Editing a minibinder against a Planctomycetaceae protein

The binder covers a mixed surface of strands, loops and short helical segments, with both greasy and acidic patches, on a carboxypeptidase regulatory-like domain-containing protein from Planctomycetaceae. All structures and binding effects here are model predictions, and experiments might show something different.

Target sequence: MLGNFPSRELLVSSCLFLLVGCGGSPDTGPELVDAGGTVKLSGEPLAHADLYFMPAAGTSGIGGTARSDESGNFTVNYGRGGTGLPAGNYVVTVSQRLMPDGTPVAVDDDRDPIESPAKEQLPEKYSNAEKSKVQAVVQPGQAIQIDLE

Starting binder, 77 residues: GGGSSSFSSSEKRKIRKQAEKFEKNKKKLSERKLRKEINKFLKEIKKDPAGKKFYKKQGRIPNINNLIKYLKILAAQ

In silico complex, binder last:
């Protein structure tokens, strides 16, 4: 449950939180810009992938996560809540975990991954933060395109 | 109030030290045992009720290398 379960409705409260910050407390969290786009594998949309956006040197904040839909589209949720990311550079990992019956791991699956029967479908070069060379630039008004070989 | 950095300097130092220990233990412990230790540590740092759900989800990151990296990111903010 990486924040997708009731997260969209709860994330509306982040706008209210920003409004509550009026009154001299400047620091309710880093400024977030919309961050979304598409992910493909070998030219085809990659559905039900988990993307982890980790700040590169010089980028603020703690990063965020997304789950791609059937068309490979995704919207990033910030790690501490809200939609979007601080503008900047990110290293991205991409993971697709499938159950033995071929269905994706449910968004609300709360089990410890070591106890899950799901298997990672993508190579370590995409799914491991120590190996990934996938990069994204997050800027206002710019869609993110992630093209895996 | 000031919620942007969620941790004091003392807490950041503790998290960083612990993340480095987990990194070294990747070579010495099975993934099952290492995850158990990491999740025990995450329970300790989630005494802040606002962060409880967030930190439980961090313990569920499937790739252990990514889990440890997120601890380092938390300590660096």
């Amino acid at each position: 449950m990486l924040g997708n379960f009731p997260s969209r409705e709860l994330l509306v409260s982040s706008c209210l939180f920003l409004l509550v910050g009026c009154g001299g407390s400047p620091d309710t969290g880093p400024e977030l810009v919309d961050a979304g786009g598409t992910v493909k594998l070998s030219g085809e949309p990659l559905a039900h992938a988990d993307l982890y956006f980790m700040p590169a040197a010089g980028t603020s904040g703690i990063g965020g996560t997304a789950r791609s839909d059937e068309s490979g589209n995704f919207t990033v949720n910030y790690g501490r809540g809200g939609t979007g990311l601080p503008a900047g550079n990110y290293v991205v990992t991409v993971s697709q975990r499938l159950m033995p019956d071929g269905t994706p791991v449910a968004v609300d699956d709360d089990r410890d991954p070591i106890e899950s029967p799901a298997k990672e479908q993508l190579p370590e070069k995409y799914s491991n933060a120590e190996k990934s060379k996938v990069q994204a630039v997050v800027q206002p008004g710019q869609a993110i395109q992630i093209d895996l070989e | 109030g000031g919620g942007s950095s969620s941790f004091s300097s003392s807490e950041k130092r503790k998290i960083r030290k612990q993340a480095e220990k987990f990194e070294k233990n990747k070579k010495k412990l099975s993934e099952r045992k290492l995850r158990k230790e990491i999740n025990k540590f995450l329970k300790e740092i989630k005494k802040d009720p606002a962060g409880k759900k967030f930190y439980k989800k961090q313990g569920r990151i499937p790739n252990i290398n990514n889990l440890i990296k997120y601890l380092k990111i938390l300590a660096a903010q």

At the start, the binder's second helix meets target Pro113 to Glu115, its third reaches target Gly79, Arg80 and Asp110, and its fourth lies along target Met54, Ile62 and Ser127 to Glu130. Each mutant is made from, and compared with, the best design so far, called the incumbent. Edits always refer to the binder.

1. Q: How does Ser5Glu look for binding? A: Poor; predicted binding deteriorates. Ser5, in the binder's opening loop, has no steady target contact, and the glutamate only grazes target Asp27 and Arg80. Elsewhere, binder Lys56 loses its salt bridge to target Asp110, and binder Arg60 leaves target Asp112 and Pro113. These indirect losses may explain the decline. The edit is dropped.

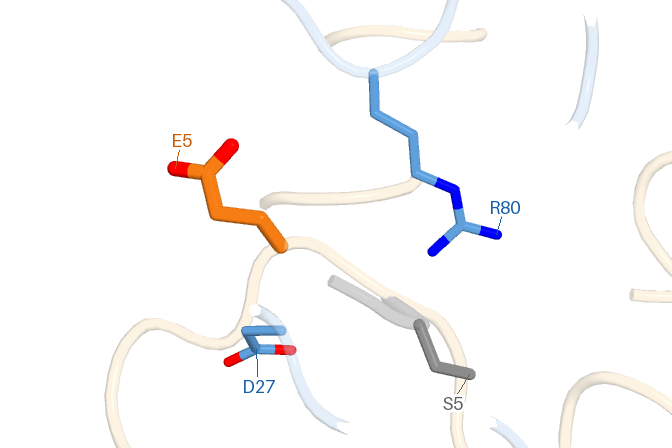
Ser5Glu near target Asp27 and Arg80, with the old binder overlaid on the new pose; in close-ups the old side chain is gray, the new one orange and target residues blue. Dashes in these pictures mark polar contacts in a single prediction; the text follows the consensus of the predictions, so the two can differ.

2. Q: Suppose Phe7Val is introduced. What happens to binding? A: Predicted binding stays about where it was. Both side chains merely brush target Arg80 from the opening loop, so the ring probably contributes little. Contacts elsewhere come and go, and the incumbent stays.

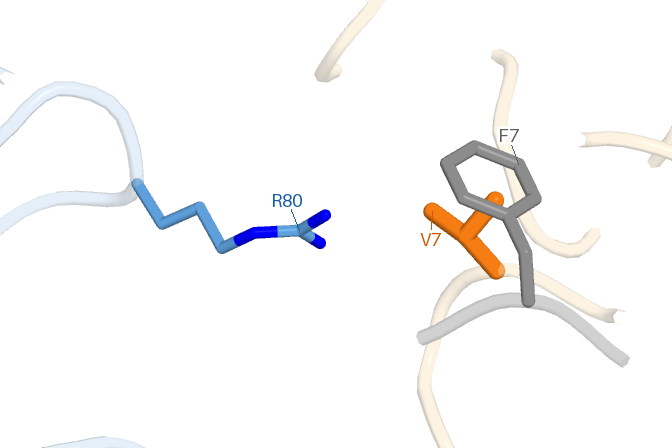
Phe7Val beside target Arg80.

3. Q: Is binding diminished in the Gly1Met/Tyr70Arg mutant? A: Yes, greatly, according to the prediction. Neither Gly1 at the chain's tip nor Tyr70 in the fourth helix holds a steady target contact beforehand, and the mutant cannot be placed on the target with confidence. A charge on the helix that faces greasy target residues could be disruptive, but the contacts cannot settle which edit is responsible. Neither is kept.

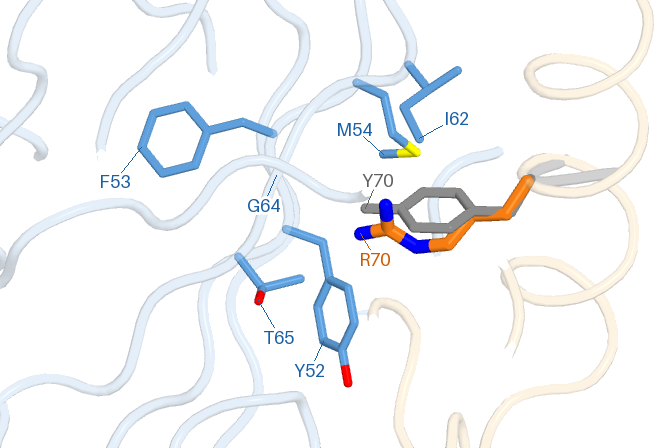
Tyr70Arg overlaid on the earlier pose, near target Tyr52, Phe53, Met54 and Ile62.

4. Q: Following Lys53Glu, how does the binder compare with the incumbent? A: It is predicted to bind better. Lys53, in the third helix, has no lasting contact, whereas glutamate rests against target Arg80 and Gly81. A negative side chain plausibly suits the arginine's surroundings better than a positive one, although no salt bridge appears. Binder Asn39 also gains a hydrogen bond to target Asp112. This mutant becomes the incumbent.

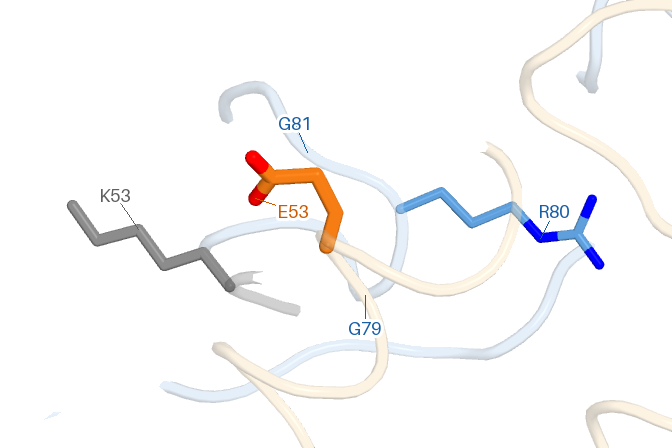
Lys53Glu beside target Gly79, Arg80 and Gly81, with the old binder overlaid on the new pose.

5. Q: How does Arg32His/Arg35His look for binding? A: Very poor; modelled binding falls sharply. In the second helix, Arg32 forms a salt bridge with target Glu115, and Arg35 lies against target Pro113 and Ile114. The histidines touch only Ile114. Shorter and mostly uncharged, they probably serve this acidic stretch less well, though their separate effects are unknown. Both are discarded.

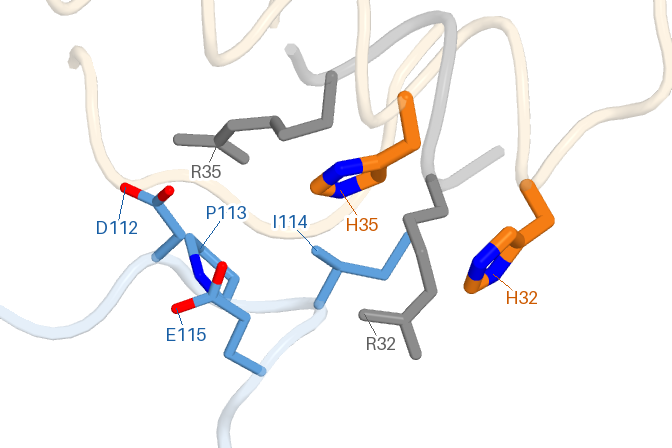
Arg32His and Arg35His beside target Asp112, Pro113, Ile114 and Glu115.

6. Q: Suppose Lys57Gln/Gly59Lys is introduced. What happens to binding? A: Predicted binding increases. Both sites are in the third helix. Lys57 simply leans on target Gly79, while glutamine hydrogen-bonds to target Thr65 and the backbones of Asn77 and Tyr78, and its own backbone bonds to target Tyr52. Lys59 adds a salt bridge to target Asp110 where glycine had no steady contact. The pose shifts, and either edit or both may supply the gain. The pair is carried forward.

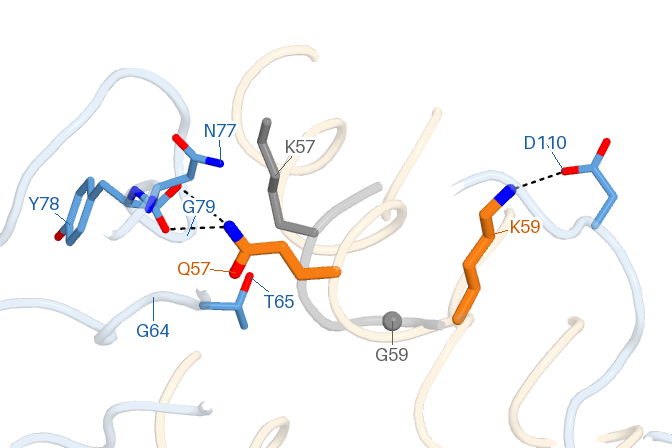
Lys57Gln and Gly59Lys with target Thr65, Asn77, Tyr78 and Asp110.

7. Q: Is binding diminished in the Arg35Tyr mutant? A: Yes, the computed loss is large. In the current incumbent, Arg35 forms a salt bridge with target Asp112 as well as lying against Pro113 and Ile114. Tyrosine keeps the packing but loses the bridge, and the pose moves. This single edit suggests that bulk cannot replace the positive charge. Arg35 stays.

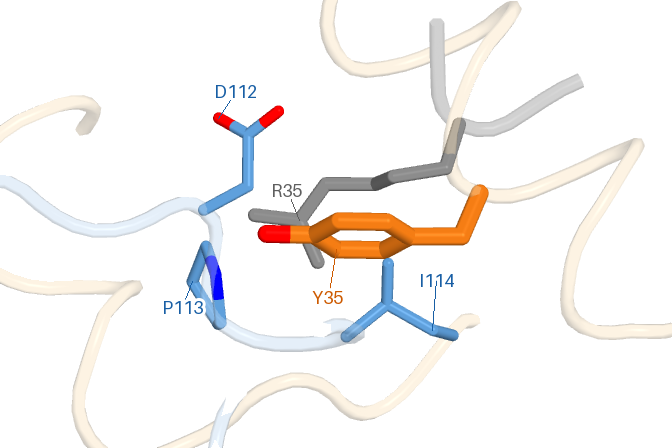
Arg35Tyr beside target Asp112, Pro113 and Ile114.

8. Q: Following Arg32Asn/Gln77Met, how does the binder compare with the incumbent? A: It is predicted to bind far worse. Asn32 touches target Ile114 but gives up the salt bridge to Glu115. At the binder's last position, methionine keeps glutamine's contact with target Gly61 and loses the one with Ile62. The lost charge pair is a plausible cause, though the edits are not separated. Neither is kept.

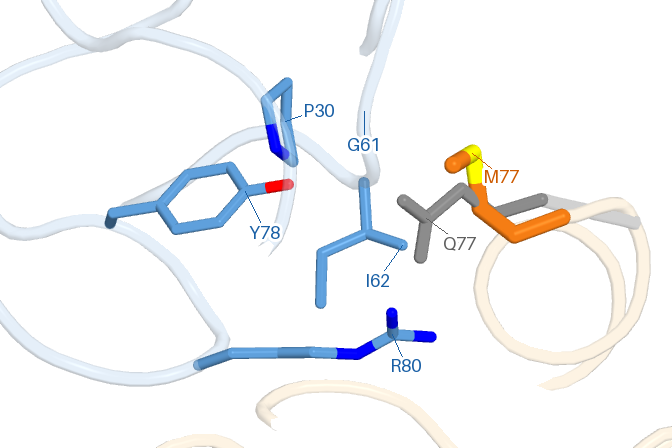
Gln77Met near target Gly61, Ile62, Tyr78 and Arg80.

9. Q: How does Arg35Ala/Gln57Glu look for binding? A: Very poor; predicted binding drops steeply. Ala35 retains only target Ile114, losing Asp112 and Pro113. Glu57 still hydrogen-bonds to target Thr65 but no longer to Tyr52, Asn77 or Tyr78. Glutamate lacks the amide group that lets glutamine donate hydrogen bonds to backbone oxygens, so both edits may hurt. The pose shifts, and the mutant is set aside.

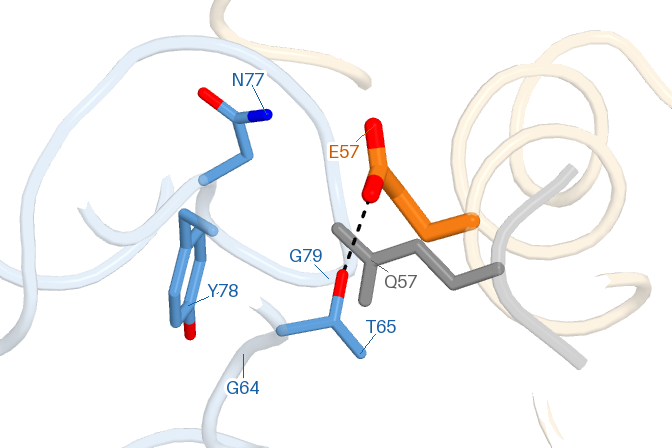
Gln57Glu among target Thr65, Asn77, Tyr78 and Gly79.

10. Q: Suppose Lys69Ala is introduced. What happens to binding? A: Modelled binding hardly moves. From the fourth helix, Lys69 touches target Met54 and Ala129 and pairs with Glu130; alanine keeps only Met54. Binder Lys26 picks up a salt bridge to Glu130, which may compensate. The incumbent keeps its lysine.

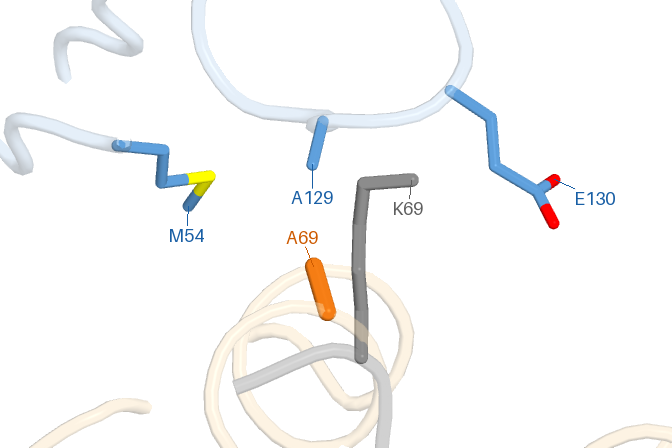
Lys69Ala near target Met54, Ala129 and Glu130.

11. Q: Is binding diminished in the Gln57Phe mutant? A: Yes, it is predicted to weaken. The ring sits against target Tyr52 and Thr65, but glutamine's hydrogen bonds vanish, as does a backbone bond between binder Phe54 and target Gly79. This site appears to reward polar bonding over greasy contact. Gln57 stays.

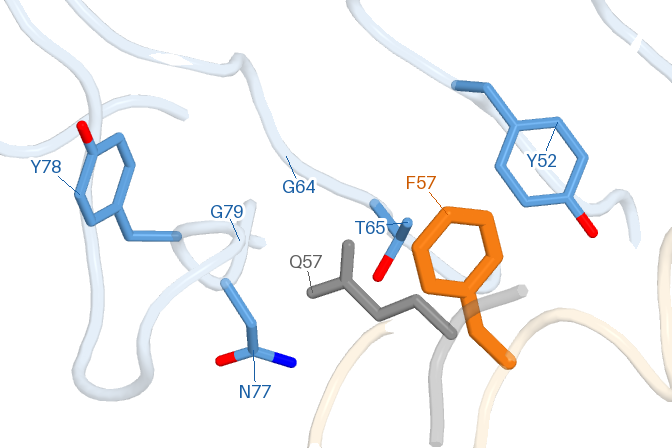
Gln57Phe among target Tyr52, Thr65, Asn77 and Tyr78.

12. Q: Following Asn39Asp/Ile61Ala, how does the binder compare with the incumbent? A: Its computed binding is much weaker. In the second helix, Asn39 hydrogen-bonds to target Asp112, whereas aspartate puts a like charge beside it. Ile61, in the loop before the fourth helix, rests on target Tyr52; alanine only skims Asp50, Ser95 and Arg97. Repulsion and lost packing could both contribute, and the pose shifts. Both edits are dropped.

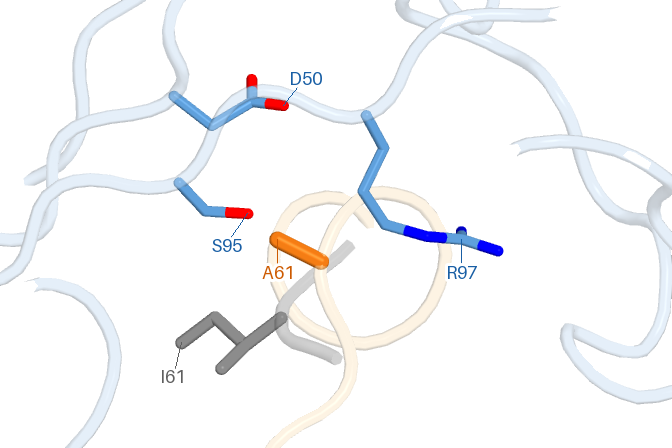
Ile61Ala near target Asp50, Ser95 and Arg97, with the old binder overlaid on the new pose.

13. Q: How does Ala50Ser/Glu53Lys look for binding? A: Very poor; predicted binding deteriorates badly. In the third helix, Ser50 gains a hydrogen bond to target Arg80, which alanine hardly reaches. Lys53, however, loses glutamate's close fit against target Gly79 to Gly81. The pose shifts, and binder Gln57 loses its bonds to target Tyr52, Asn77 and Tyr78. Given mutant 4, the returning lysine is the likelier cause. The incumbent stands.

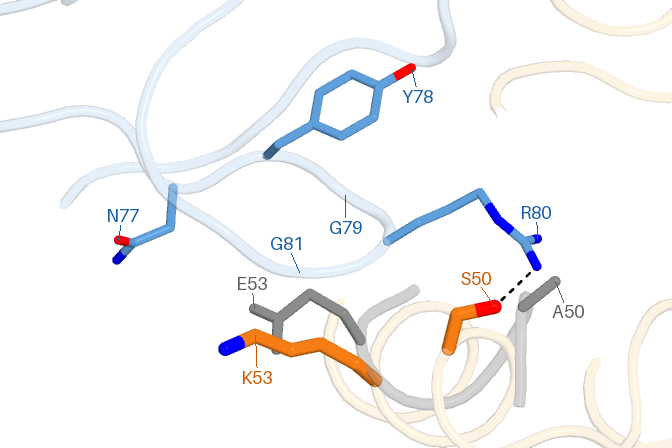
Ala50Ser and Glu53Lys near target Gly79, Arg80 and Gly81.

14. Q: Suppose Ile61Trp is introduced. What happens to binding? A: Predicted binding decreases sharply. Tryptophan touches target Tyr52 just as isoleucine does, but binder Lys69 loses target Ala129 and binder Tyr70 loses its hydrogen bond to target Thr93. The large ring may unsettle the neighbouring helix, though the contacts only partly explain so large a fall. Ile61 stays.

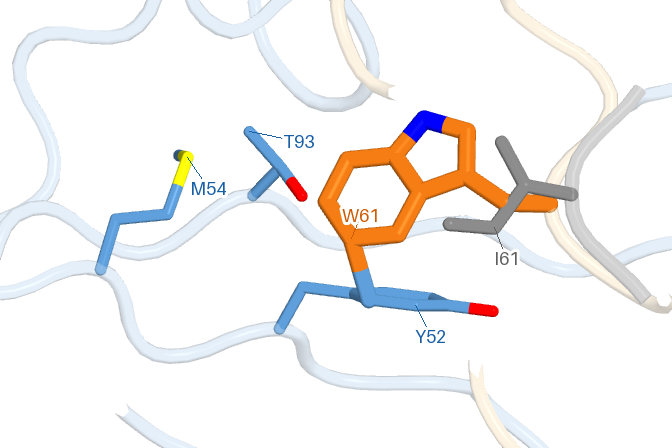
Ile61Trp near target Tyr52, Met54 and Thr93.

15. Q: Is binding diminished in the Arg32Ile/Arg60His mutant? A: Yes, severely, in the model. Ile32 scarcely reaches target Ile114 and cannot pair with Glu115. At the end of the third helix, His60 hydrogen-bonds with target Arg97, Val107 and Asp109, but arginine's salt bridge to target Asp50 is gone. The new bonds apparently cannot offset the lost charge pairs, whose individual worth is unknown. Neither edit is kept.

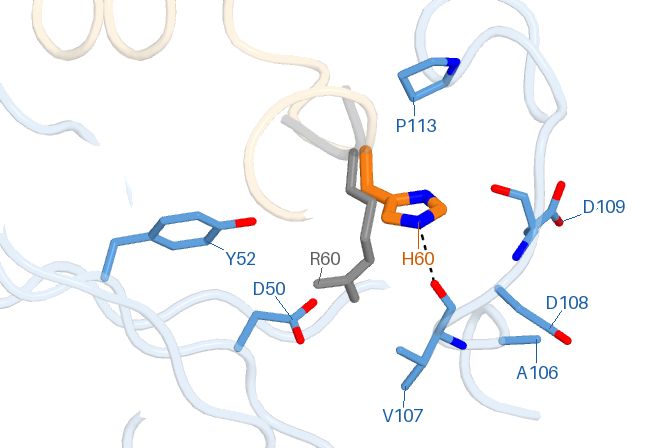
Arg60His near target Asp50, Val107 and Asp109.

16. Q: Following Asn39Tyr, how does the binder compare with the incumbent? A: It is predicted to bind comparably. Tyrosine trades the hydrogen bond to target Asp112 for packing against Asp112 and Pro113, with a shift in pose. The position seems to accept quite different neutral side chains. The incumbent retains Asn39.

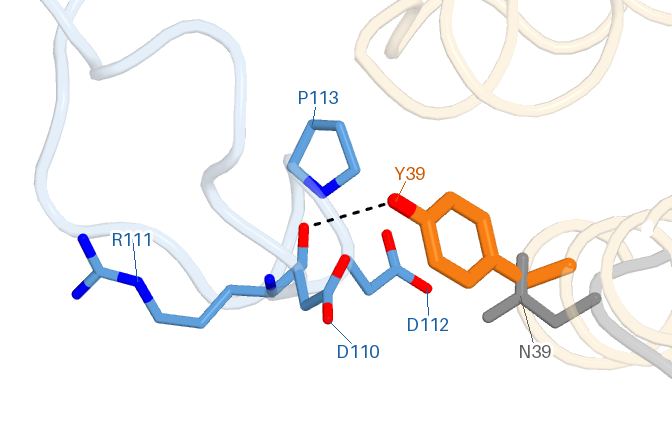
Asn39Tyr beside target Asp112 and Pro113.

17. Q: How does Glu53Thr/Ile73Leu look for binding? A: Very poor; computed binding falls a long way. Thr53 still meets target Arg80 and Gly81, but lacks the charge and loses Gly79. In the fourth helix, Leu73 keeps target Pro55 and Ile62 but loses Met54. Even these modest changes may spoil the fit, though neither can be blamed alone. Both are discarded.

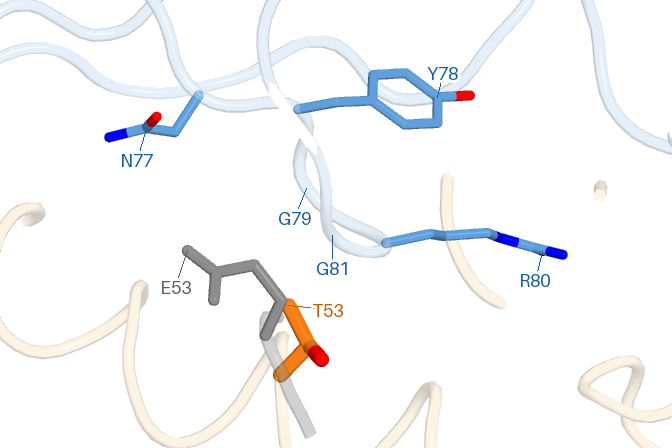
Glu53Thr beside target Gly79, Arg80 and Gly81.

18. Q: Suppose Glu31Phe/Arg35Leu is introduced. What happens to binding? A: Predicted binding decreases greatly. Phe31, in the second helix, touches target Ile114 as glutamate does. Leu35 keeps Ile114 but loses target Pro113 and the salt bridge to Asp112. The pose moves, and binder Arg32 parts from target Glu115. As in mutant 7, greasy contact seems a poor substitute for charge here, although Phe31 may share the blame. The incumbent stays.

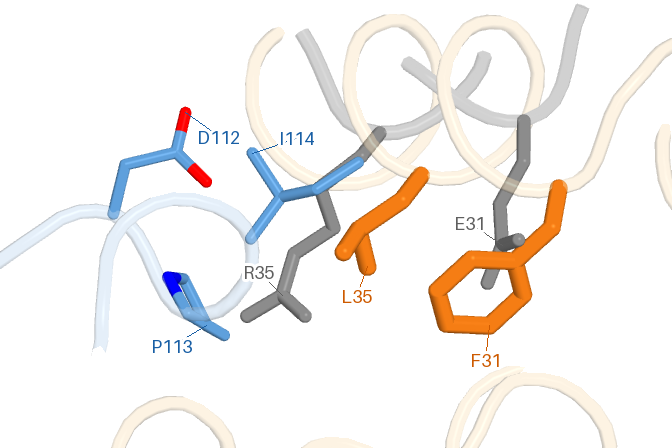
Glu31Phe and Arg35Leu beside target Asp112, Pro113 and Ile114.

19. Q: Is binding diminished in the Tyr70Phe/Gln77Asn mutant? A: No; it is predicted to be enhanced. Phe70 gives up tyrosine's hydrogen bond to target Thr93, keeps Tyr52 and Met54, and adds contact with Phe53. The shorter Asn77 leaves target Ile62 but hydrogen-bonds to the backbone of Gly61, while its own backbone bonds to target Arg80. Better ring packing, a better anchored chain end or both could explain the gain. Both edits are carried forward.

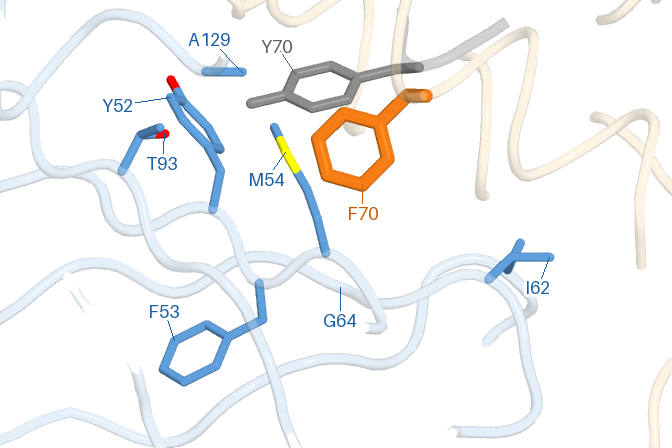
Tyr70Phe with target Tyr52, Phe53, Met54 and Thr93.

Mutant 19 is the best design overall, carrying Lys53Glu/Lys57Gln/Gly59Lys/Tyr70Phe/Gln77Asn. It is predicted to bind far better than the starting binder, and its interface is modelled with confidence.

Final binder: GGGSSSFSSSEKRKIRKQAEKFEKNKKKLSERKLRKEINKFLKEIKKDPAGKEFYKQQKRIPNINNLIKFLKILAAN

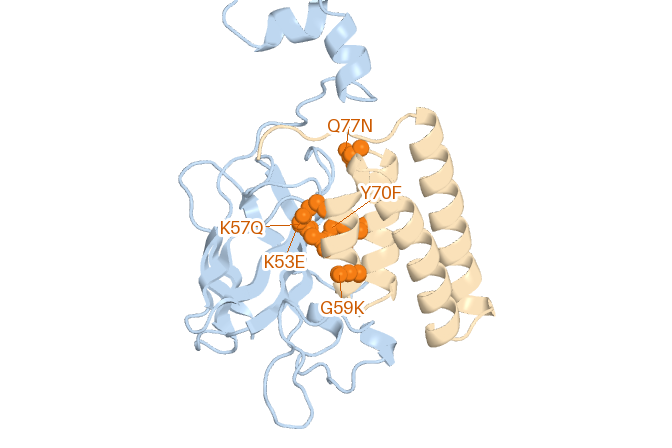
The final complex, with the target pale blue, the binder pale orange and side chains that differ from the start as orange spheres.

For this target, the predictions favor long, positive binder side chains facing its acidic residues: Arg35 at Asp112, Arg32 at Glu115, Lys59 at Asp110 and Arg60 at Asp50. Only Arg35 is tested by a single edit, so its case is the firmest. Target Gly79 to Gly81 suits binder Glu53, and target Thr65, Asn77 and Tyr78 suit the hydrogen-bonding amide of binder Gln57. The greasy surface formed by target Tyr52, Phe53, Met54 and Ile62 appears to want fitted hydrophobic side chains, here Ile61, Phe70 and Ile73, with Asn77 bonding alongside. The support for Phe70, Ile73 and Asn77 comes from paired edits.

The predictions argue against removing the binder's interface arginines, or placing lysine at its position 53, phenylalanine at 57, tryptophan at 61 or glutamate at 5. Aspartate at 39 and arginine at 70 are also suspect, though neither is tested alone. Binder positions 7, 39 and 69 allow some freedom, accepting valine, tyrosine and alanine respectively with little predicted change.